# Tuning a nanobody against a Mor domain protein

The target is a bacterial Mor transcription activator domain-containing protein, and the binder is a 116-residue nanobody (VHH).

Target sequence: MSDVLVEFIREEIYQEGMRRGLDPKNALDTASVVEARIRQTFGGHEMYIHAMKKGARNQLIFADFSGNNHDQVCLKWGISRRTLQRIVADSYGAR

Starting nanobody: EVKLVESGGGLVQPGGSLRLSCAASGSISSFFVMGWYRQTPGKQRDLVADILRYGSTYYGDSVKGRFTISRDNTKNTVYLQMNSLKPEDTAVYYCYGYLSYDDDYWGQGTQVTVSS

Backbone model:
């Protein structure tokens, strides 16, 4: 699985380079060098990729909330009304 | 060292089809990219199509919808199905494999000629 992750990252670098109009060889070389650096730095280690932190997610949710769009925000973010109300209360009470 | 050998080129009428094959002397399952370039005299080689290890494909604008790249890792072979061929598709077609930095491979090329 870890090899799959690094190879996914390298594919994403190549594809983004091609979208930006890089020469194919330059895009391939860039992706390959980054892959090699990741393997050199992290190879043989276990690591966990954290999901988006709740604080950052909750700030985006609060920014979407207008005071009267509860259902839209809940649907968009996959959260309950109770969760939205808690996020809103926490944001107003934050220091 | 991996050697790439193209086959399937030839003369075809406009609107016709050809299937190019690129046989590798070793495993292609670990290659980052396998693909096809083409070159006309006096011009640079242009990327026609490629396919990544996990199956994502790229096609040049002039061939989208007409050409299909595929790979068969069990046969160590890459294919280019070329449909609705036009005179402007006339070129030498090269198989290309990229394993890693400074570790890429070219075939010797196969001529495709589209003429009435």

The site is helical. One stretch of the target presents acidic E7, E11 and E12 alongside V4, F8, R10, Y14, Q15 and M18, and mostly faces the nanobody's CDR2. Another presents P24, K25, L28, D29, S32 and E35, mostly to CDR1 and CDR3.

All structures and shifts in binding described here come from computation, not experiment. Numbering runs sequentially along each chain rather than following an antibody scheme. Swaps are always in the nanobody, and target residues are labelled as such. Each trial is compared with the working design, meaning the best one so far.

## Trial 1: Y54L and Y101P

Y54L with Y101P gives a better predicted binder than the starting nanobody. In CDR2, L54 gives up tyrosine's hydrogen bond to target E7 but reaches target F8, a natural partner for a hydrophobic side chain. In CDR3, P101 stays against target D29, while its backbone hydrogen bond moves from target S32 to K25. Proline may also steady the loop. Either swap could be responsible, and both enter the working design.

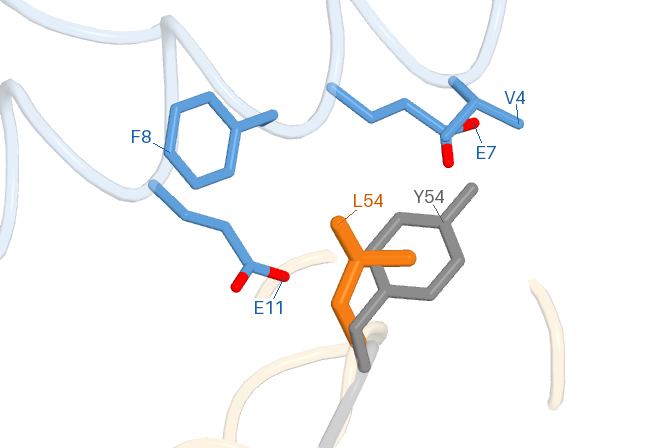
Y54L beside target V4, E7, F8 and E11, with the old side chain gray, the new one orange and target residues blue. Each close-up shows one of several predicted models, with close polar atoms joined by dashes; the text follows the consensus of the predictions, so the two can differ.

## Trial 2: F32Y, L52G, L54R and D104M

With F32Y, L52G, L54R and D104M, the nanobody is a poorer predicted binder. Glycine removes the side chain that lay against target E11, Y14 and Q15, and Y32 covers less of the target than F32 did. Binder Y98 also loses hydrogen bonds to target L28 and D29. R54 retains leucine's contacts, so the cost may lie in those other losses.

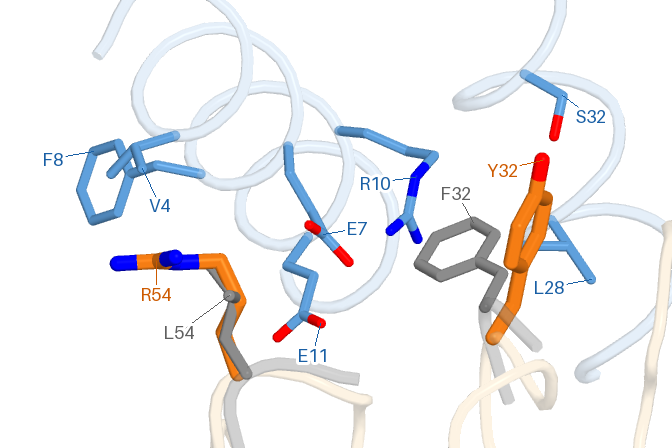
F32Y and L54R near target E7, F8, R10, E11 and L28.

## Trial 3: L54Q and Y96W

Swapping in L54Q and Y96W makes a poorer predicted binder. Polar Q54 holds on to target E11 but lets go of E7 and F8. In CDR3, the larger W96 reaches target L28, while binder Y98 and P101 lose interactions with target K25. The added bulk apparently does not repay what is lost.

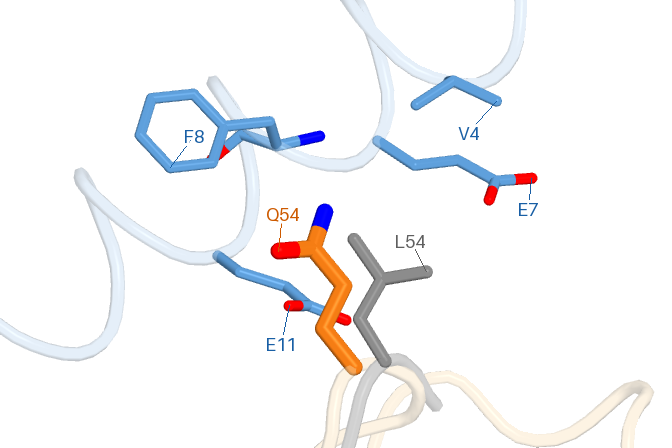
L54Q with target V4, E7, F8 and E11.

## Trial 4: F32D and R53K

F32D and R53K leave predicted binding about the same. In CDR1, D32 trades nonpolar contact with target L28 and A31 for a salt bridge to target R10, but sits near the like-charged target E35. K53 preserves arginine's salt bridge to target E7. Gains and losses may cancel, and neither swap is kept from this trial.

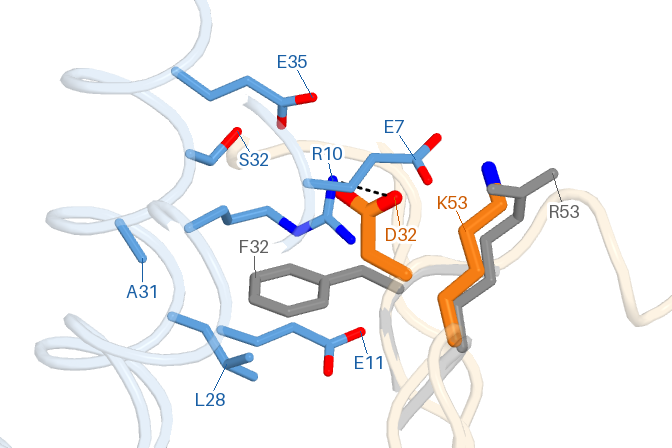
F32D and R53K among target E7, R10, L28, A31 and E35.

## Trial 5: F32K and Y58W

The pair F32K and Y58W yields a better predicted binder. K32 forms a salt bridge with target E35 and a hydrogen bond with target S32, despite lying near positive target R10. W58 rests on target M18 as tyrosine did, and its broader ring may cover the methionine more fully. The contributions cannot be separated, and both swaps carry forward.

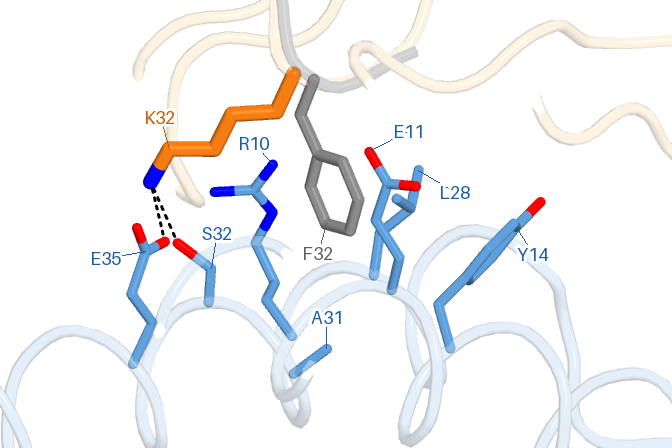
F32K near target R10, L28, S32 and E35.

## Trial 6: R53E, L54I, W58L and D104P

Combining R53E, L54I, W58L and D104P produces a far poorer predicted binder. It cannot be placed reliably on the target, so its contacts are unknown. One plausible problem is that E53 puts negative charge where arginine paired with target E7. The aromatic ring over target M18 is gone too.

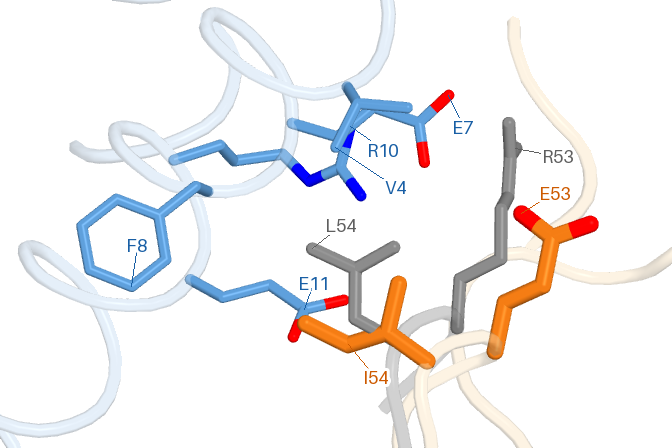
L54I and R53E near target E7, F8, R10 and E11, with the variant laid onto the earlier design's pose.

## Trial 7: V33A, R53K, S56R and D104N

Together, V33A, R53K, S56R and D104N make a better predicted binder. Where S56 only grazed the target, R56 extends along target E11 and forms a salt bridge with target E12. A long, positive side chain suits this acidic patch and is the likeliest explanation, though it is not tested alone. A33, K53 and N104 keep much the same contacts as their predecessors, while binder L52 slips off target Q15. All four swaps join the working design.

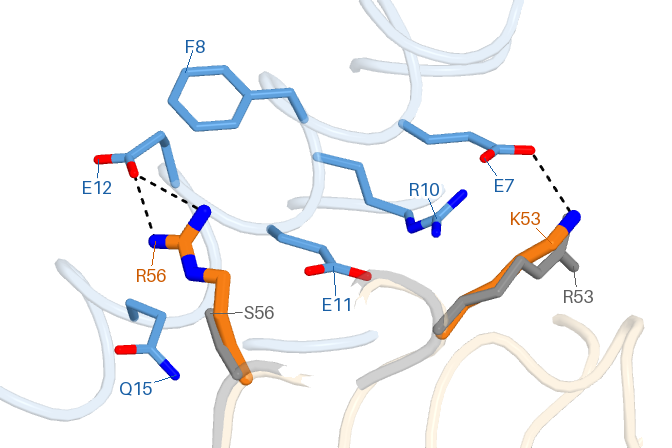
R53K and S56R facing target E7, E11, E12 and Q15.

## Trial 8: L54Y and T57V

The variant carrying L54Y and T57V is a poorer predicted binder. Tyrosine recovers its hydrogen bond to target E7 and loses contact with target F8. Position 57 only brushes target Q15 with either residue. This suggests that leucine's nonpolar contact is worth more than the hydrogen bond, although V57 could affect the loop itself.

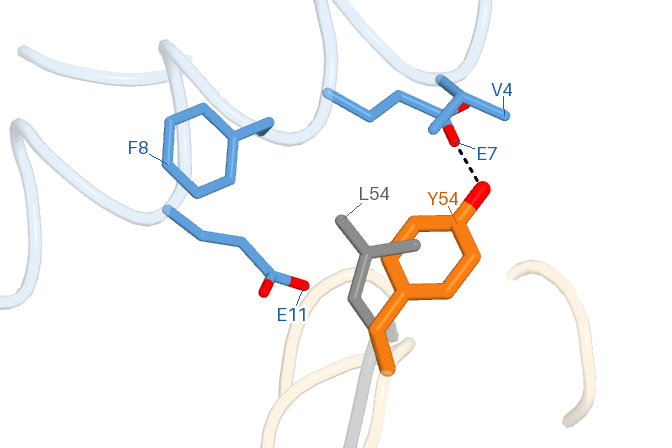
L54Y beside target V4, E7, F8 and E11.

## Trial 9: K53E and Y98F

K53E plus Y98F results in a poorer predicted binder. E53 finds a salt bridge with target R10, but now faces target E7 with the same charge. F98 keeps a ring against target L28 and S32 yet loses tyrosine's hydrogen bonds to target L28, D29 and S32. Both the charge reversal and the missing hydroxyl are plausible costs.

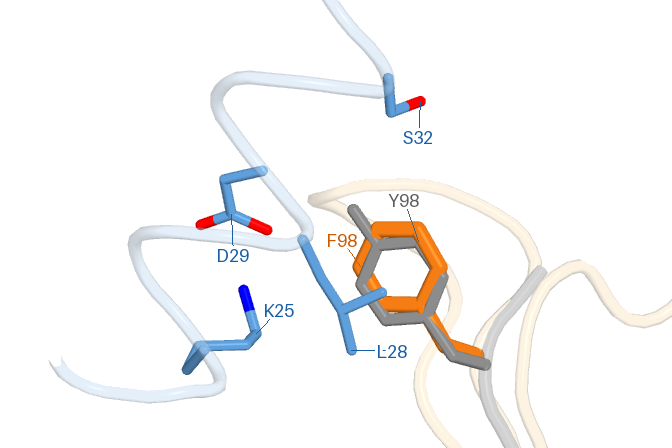
Y98F with target K25, L28, D29 and S32.

## Trial 10: A33P and L54T

Introducing A33P and L54T gives a poorer predicted binder. P33 touches target L28 just as alanine did. The shorter T54 adds a hydrogen bond to target E11 but no longer reaches target E7 or F8, and CDR3 loses some contact with target K25 and S32. Again, a polar bond seems a weak substitute for leucine's fit.

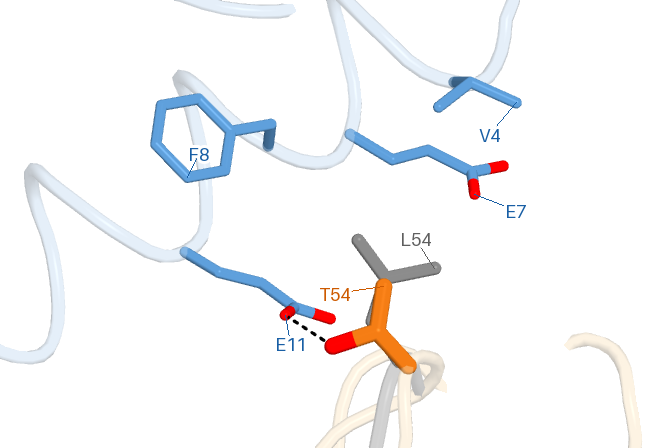
L54T next to target V4, E7, F8 and E11.

## Trial 11: A33L, D50Y, P101A and N104L

A33L, D50Y, P101A and N104L add up to a much poorer predicted binder. Y50 lacks aspartate's hydrogen bond to target Y14, and A101 loses the backbone bond to target K25. Farther away, binder K32, L47 and W58 lose their links to target E35, P24 and M18, respectively. Extra bulk around target Y14 may shift the whole nanobody, outweighing a new salt bridge from binder D102 to target K25.

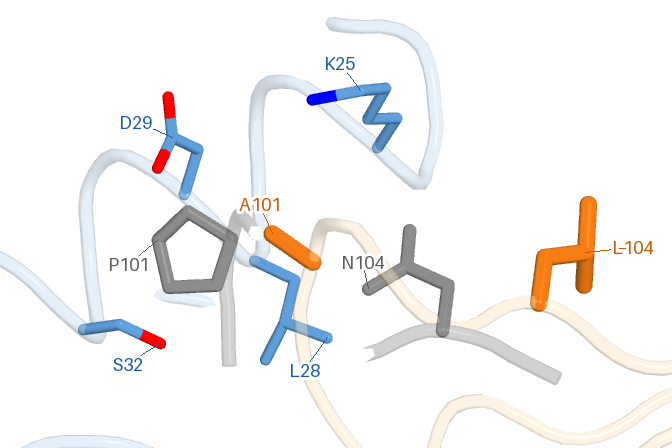
P101A and N104L near target K25, L28, D29 and S32.

## Trial 12: A33V and P101L

With A33V and P101L, the design is a poorer predicted binder. V33 still meets target L28. L101 stays on target D29 but loses proline's contact with target S32 and its backbone bond to target K25. Nearby, binder Y98 loses its bond to the backbone of target L28, which fits the idea that proline holds CDR3 in a useful shape.

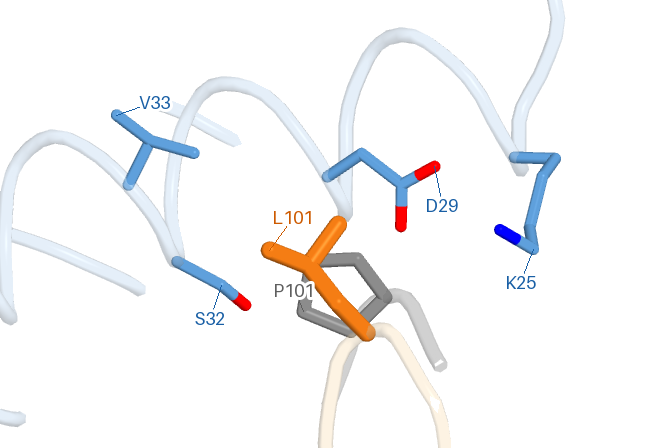
P101L beside target K25, D29, S32 and V33.

## Trial 13: A33F, D50V, L52N and Y98L

The set A33F, D50V, L52N and Y98L makes a far poorer predicted binder. No dependable complex emerges, so contacts cannot explain the drop. The swaps do remove the groups that hydrogen-bonded to target Y14 and D29, and they put a large ring where alanine sat against target L28.

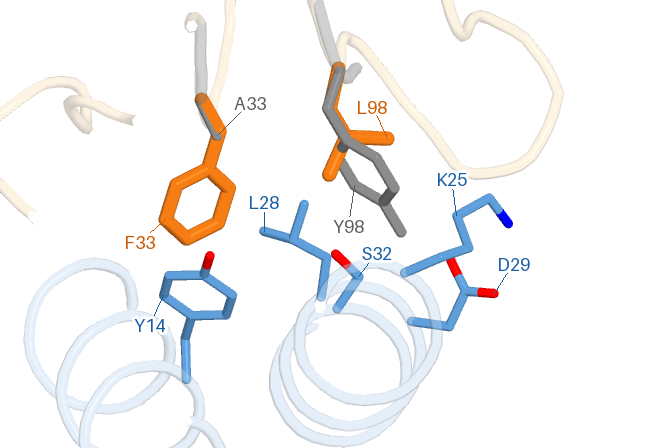
Y98L and A33F near target Y14, L28, D29 and S32, with the variant overlaid on the earlier design's pose.

## Trial 14: A33V, D50G, K53L and T57M

After A33V, D50G, K53L and T57M, the nanobody is a much poorer predicted binder, and its placement is uncertain. Chemically, G50 has no side chain to offer target Y14, and L53 cannot form a salt bridge with target E7. These are likelier causes than V33, which earlier working designs accommodate.

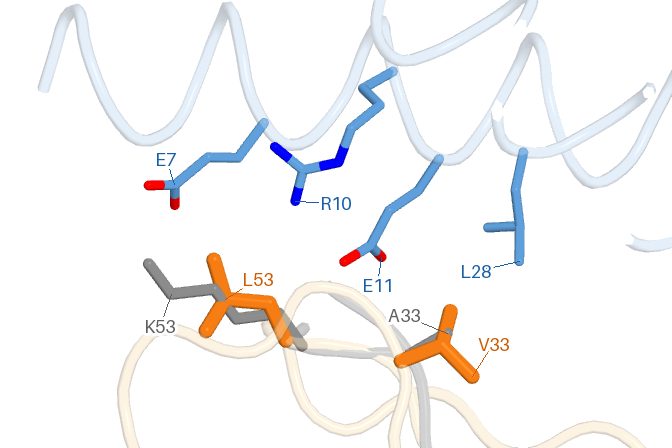
K53L and A33V with target E7, R10, E11 and L28.

## Trial 15: L54I, R56F, T57L and Y98H

L54I, R56F, T57L and Y98H yield a far poorer predicted binder. Without a trustworthy bound structure, any explanation is tentative. F56 removes the charge that paired with target E12, and the shorter H98 may fail to span the distance to target D29 and S32.

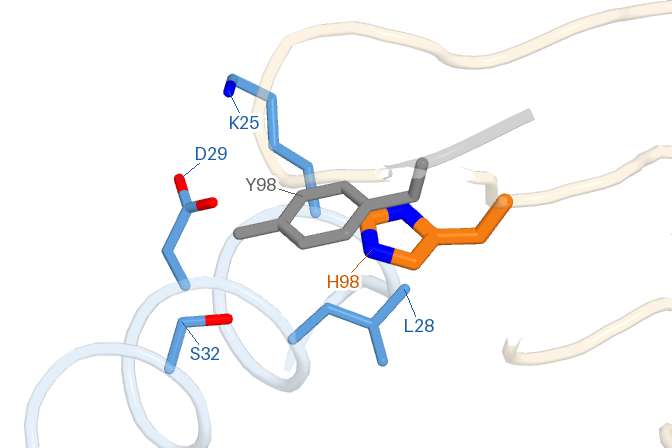
Y98H near target K25, L28, D29 and S32.

## Trial 16: L54I and Y98V

Pairing L54I with Y98V gives a much poorer predicted binder, with no reliable position on the target. Valine has neither the ring nor the hydroxyl that Y98 set against target L28, D29 and S32. Isoleucine branches closer to the backbone than leucine and may fit differently by target F8. Every variant with L54I so far fares badly, so Y98V cannot take all the blame with certainty.

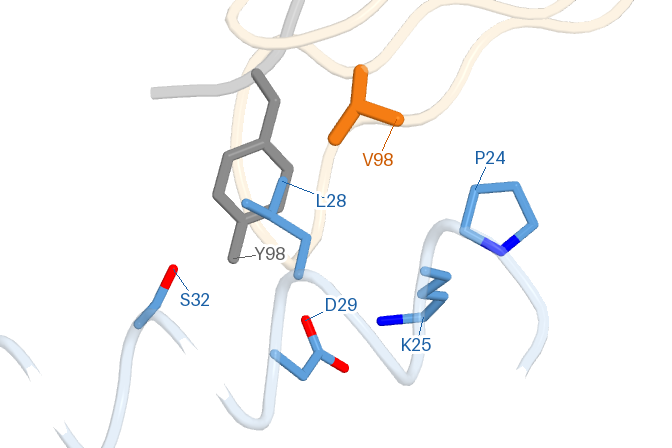
Y98V with target P24, K25, L28, D29 and S32.

## Trial 17: D50I, L54R, R56Y and N104E

Applying D50I, L54R, R56Y and N104E leaves a poorer predicted binder. I50 touches target Y14 without hydrogen bonding, and Y56 lies against target Q15 instead of pairing with target E12. R54 keeps leucine's contacts, while E104 gains a salt bridge to target K25. That new pairing seems too little to offset the polar interactions lost in CDR2.

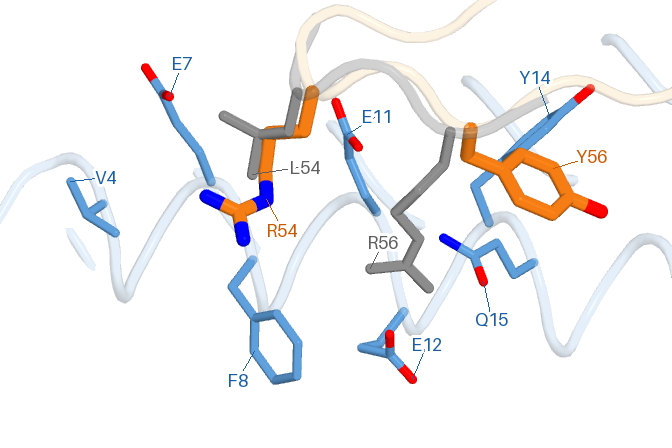
L54R and R56Y among target E7, F8, E11, E12 and Q15.

## Trial 18: L52D and Y96I

L52D and Y96I turn the design into a far poorer predicted binder, whose bound arrangement is unresolved. D52 would bring negative charge to where leucine lay against target E11 and Y14, probably an unfavorable setting. Y96 had little direct contact, although it may help support CDR3.

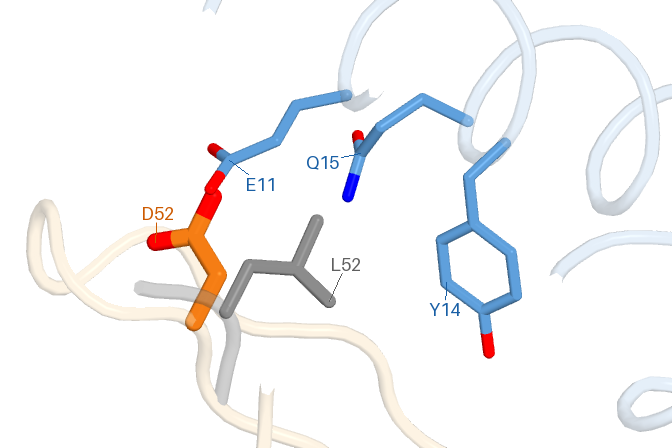
L52D beside target E11, Y14 and Q15, with the variant superimposed on the earlier design's pose.

## Trial 19: L54Y and R56S

Restoring two starting residues through L54Y and R56S makes a poorer predicted binder. Y54 and S56 form hydrogen bonds to target E7 and Q15, respectively, but the contact with target F8 and the salt bridge to target E12 disappear. The leucine and arginine pair appears better matched to this helix, and it stays.

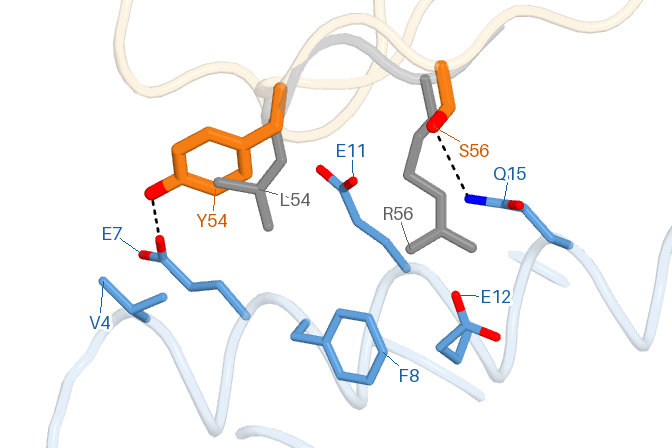
L54Y and R56S facing target E7, F8, E11, E12 and Q15.

## The final design

The best design overall is the one from trial 7, which differs from the start by F32K, V33A, R53K, Y54L, S56R, Y58W, Y101P and D104N. It is a far better predicted binder than the starting nanobody, and its interface is modelled with confidence.

Final sequence: EVKLVESGGGLVQPGGSLRLSCAASGSISSFKAMGWYRQTPGKQRDLVADILKLGRTWYGDSVKGRFTISRDNTKNTVYLQMNSLKPEDTAVYYCYGYLSPDDNYWGQGTQVTVSS

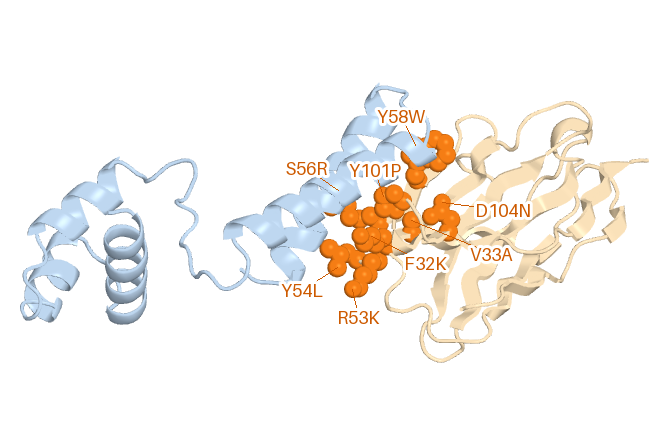
The whole final complex, with the target pale blue, the binder pale orange and side chains that differ from the start as orange spheres.

## What this target wants from a binder

Every trial changes several residues, so preferences at single positions are inferences. In CDR2, the predictions favor positive side chains at 53 and 56, paired with target E7 and E12. They favor leucine at 52 against target E11 and Y14, leucine at 54 against target F8, aspartate at 50 bonding to target Y14, and an aromatic ring at 58 over target M18.

In CDR3, they favor tyrosine at 98, with its hydrogen bonds around target L28, D29 and S32, and proline at 101. In CDR1, lysine at 32 reaches target E35 and a small residue at 33 suffices against target L28. Framework L47 covers target P24 but is never varied.

The predictions argue against acidic residues at 52 or 53, against replacing D50, Y98 or P101, and against trading L54 or R56 for a side chain that merely adds a hydrogen bond.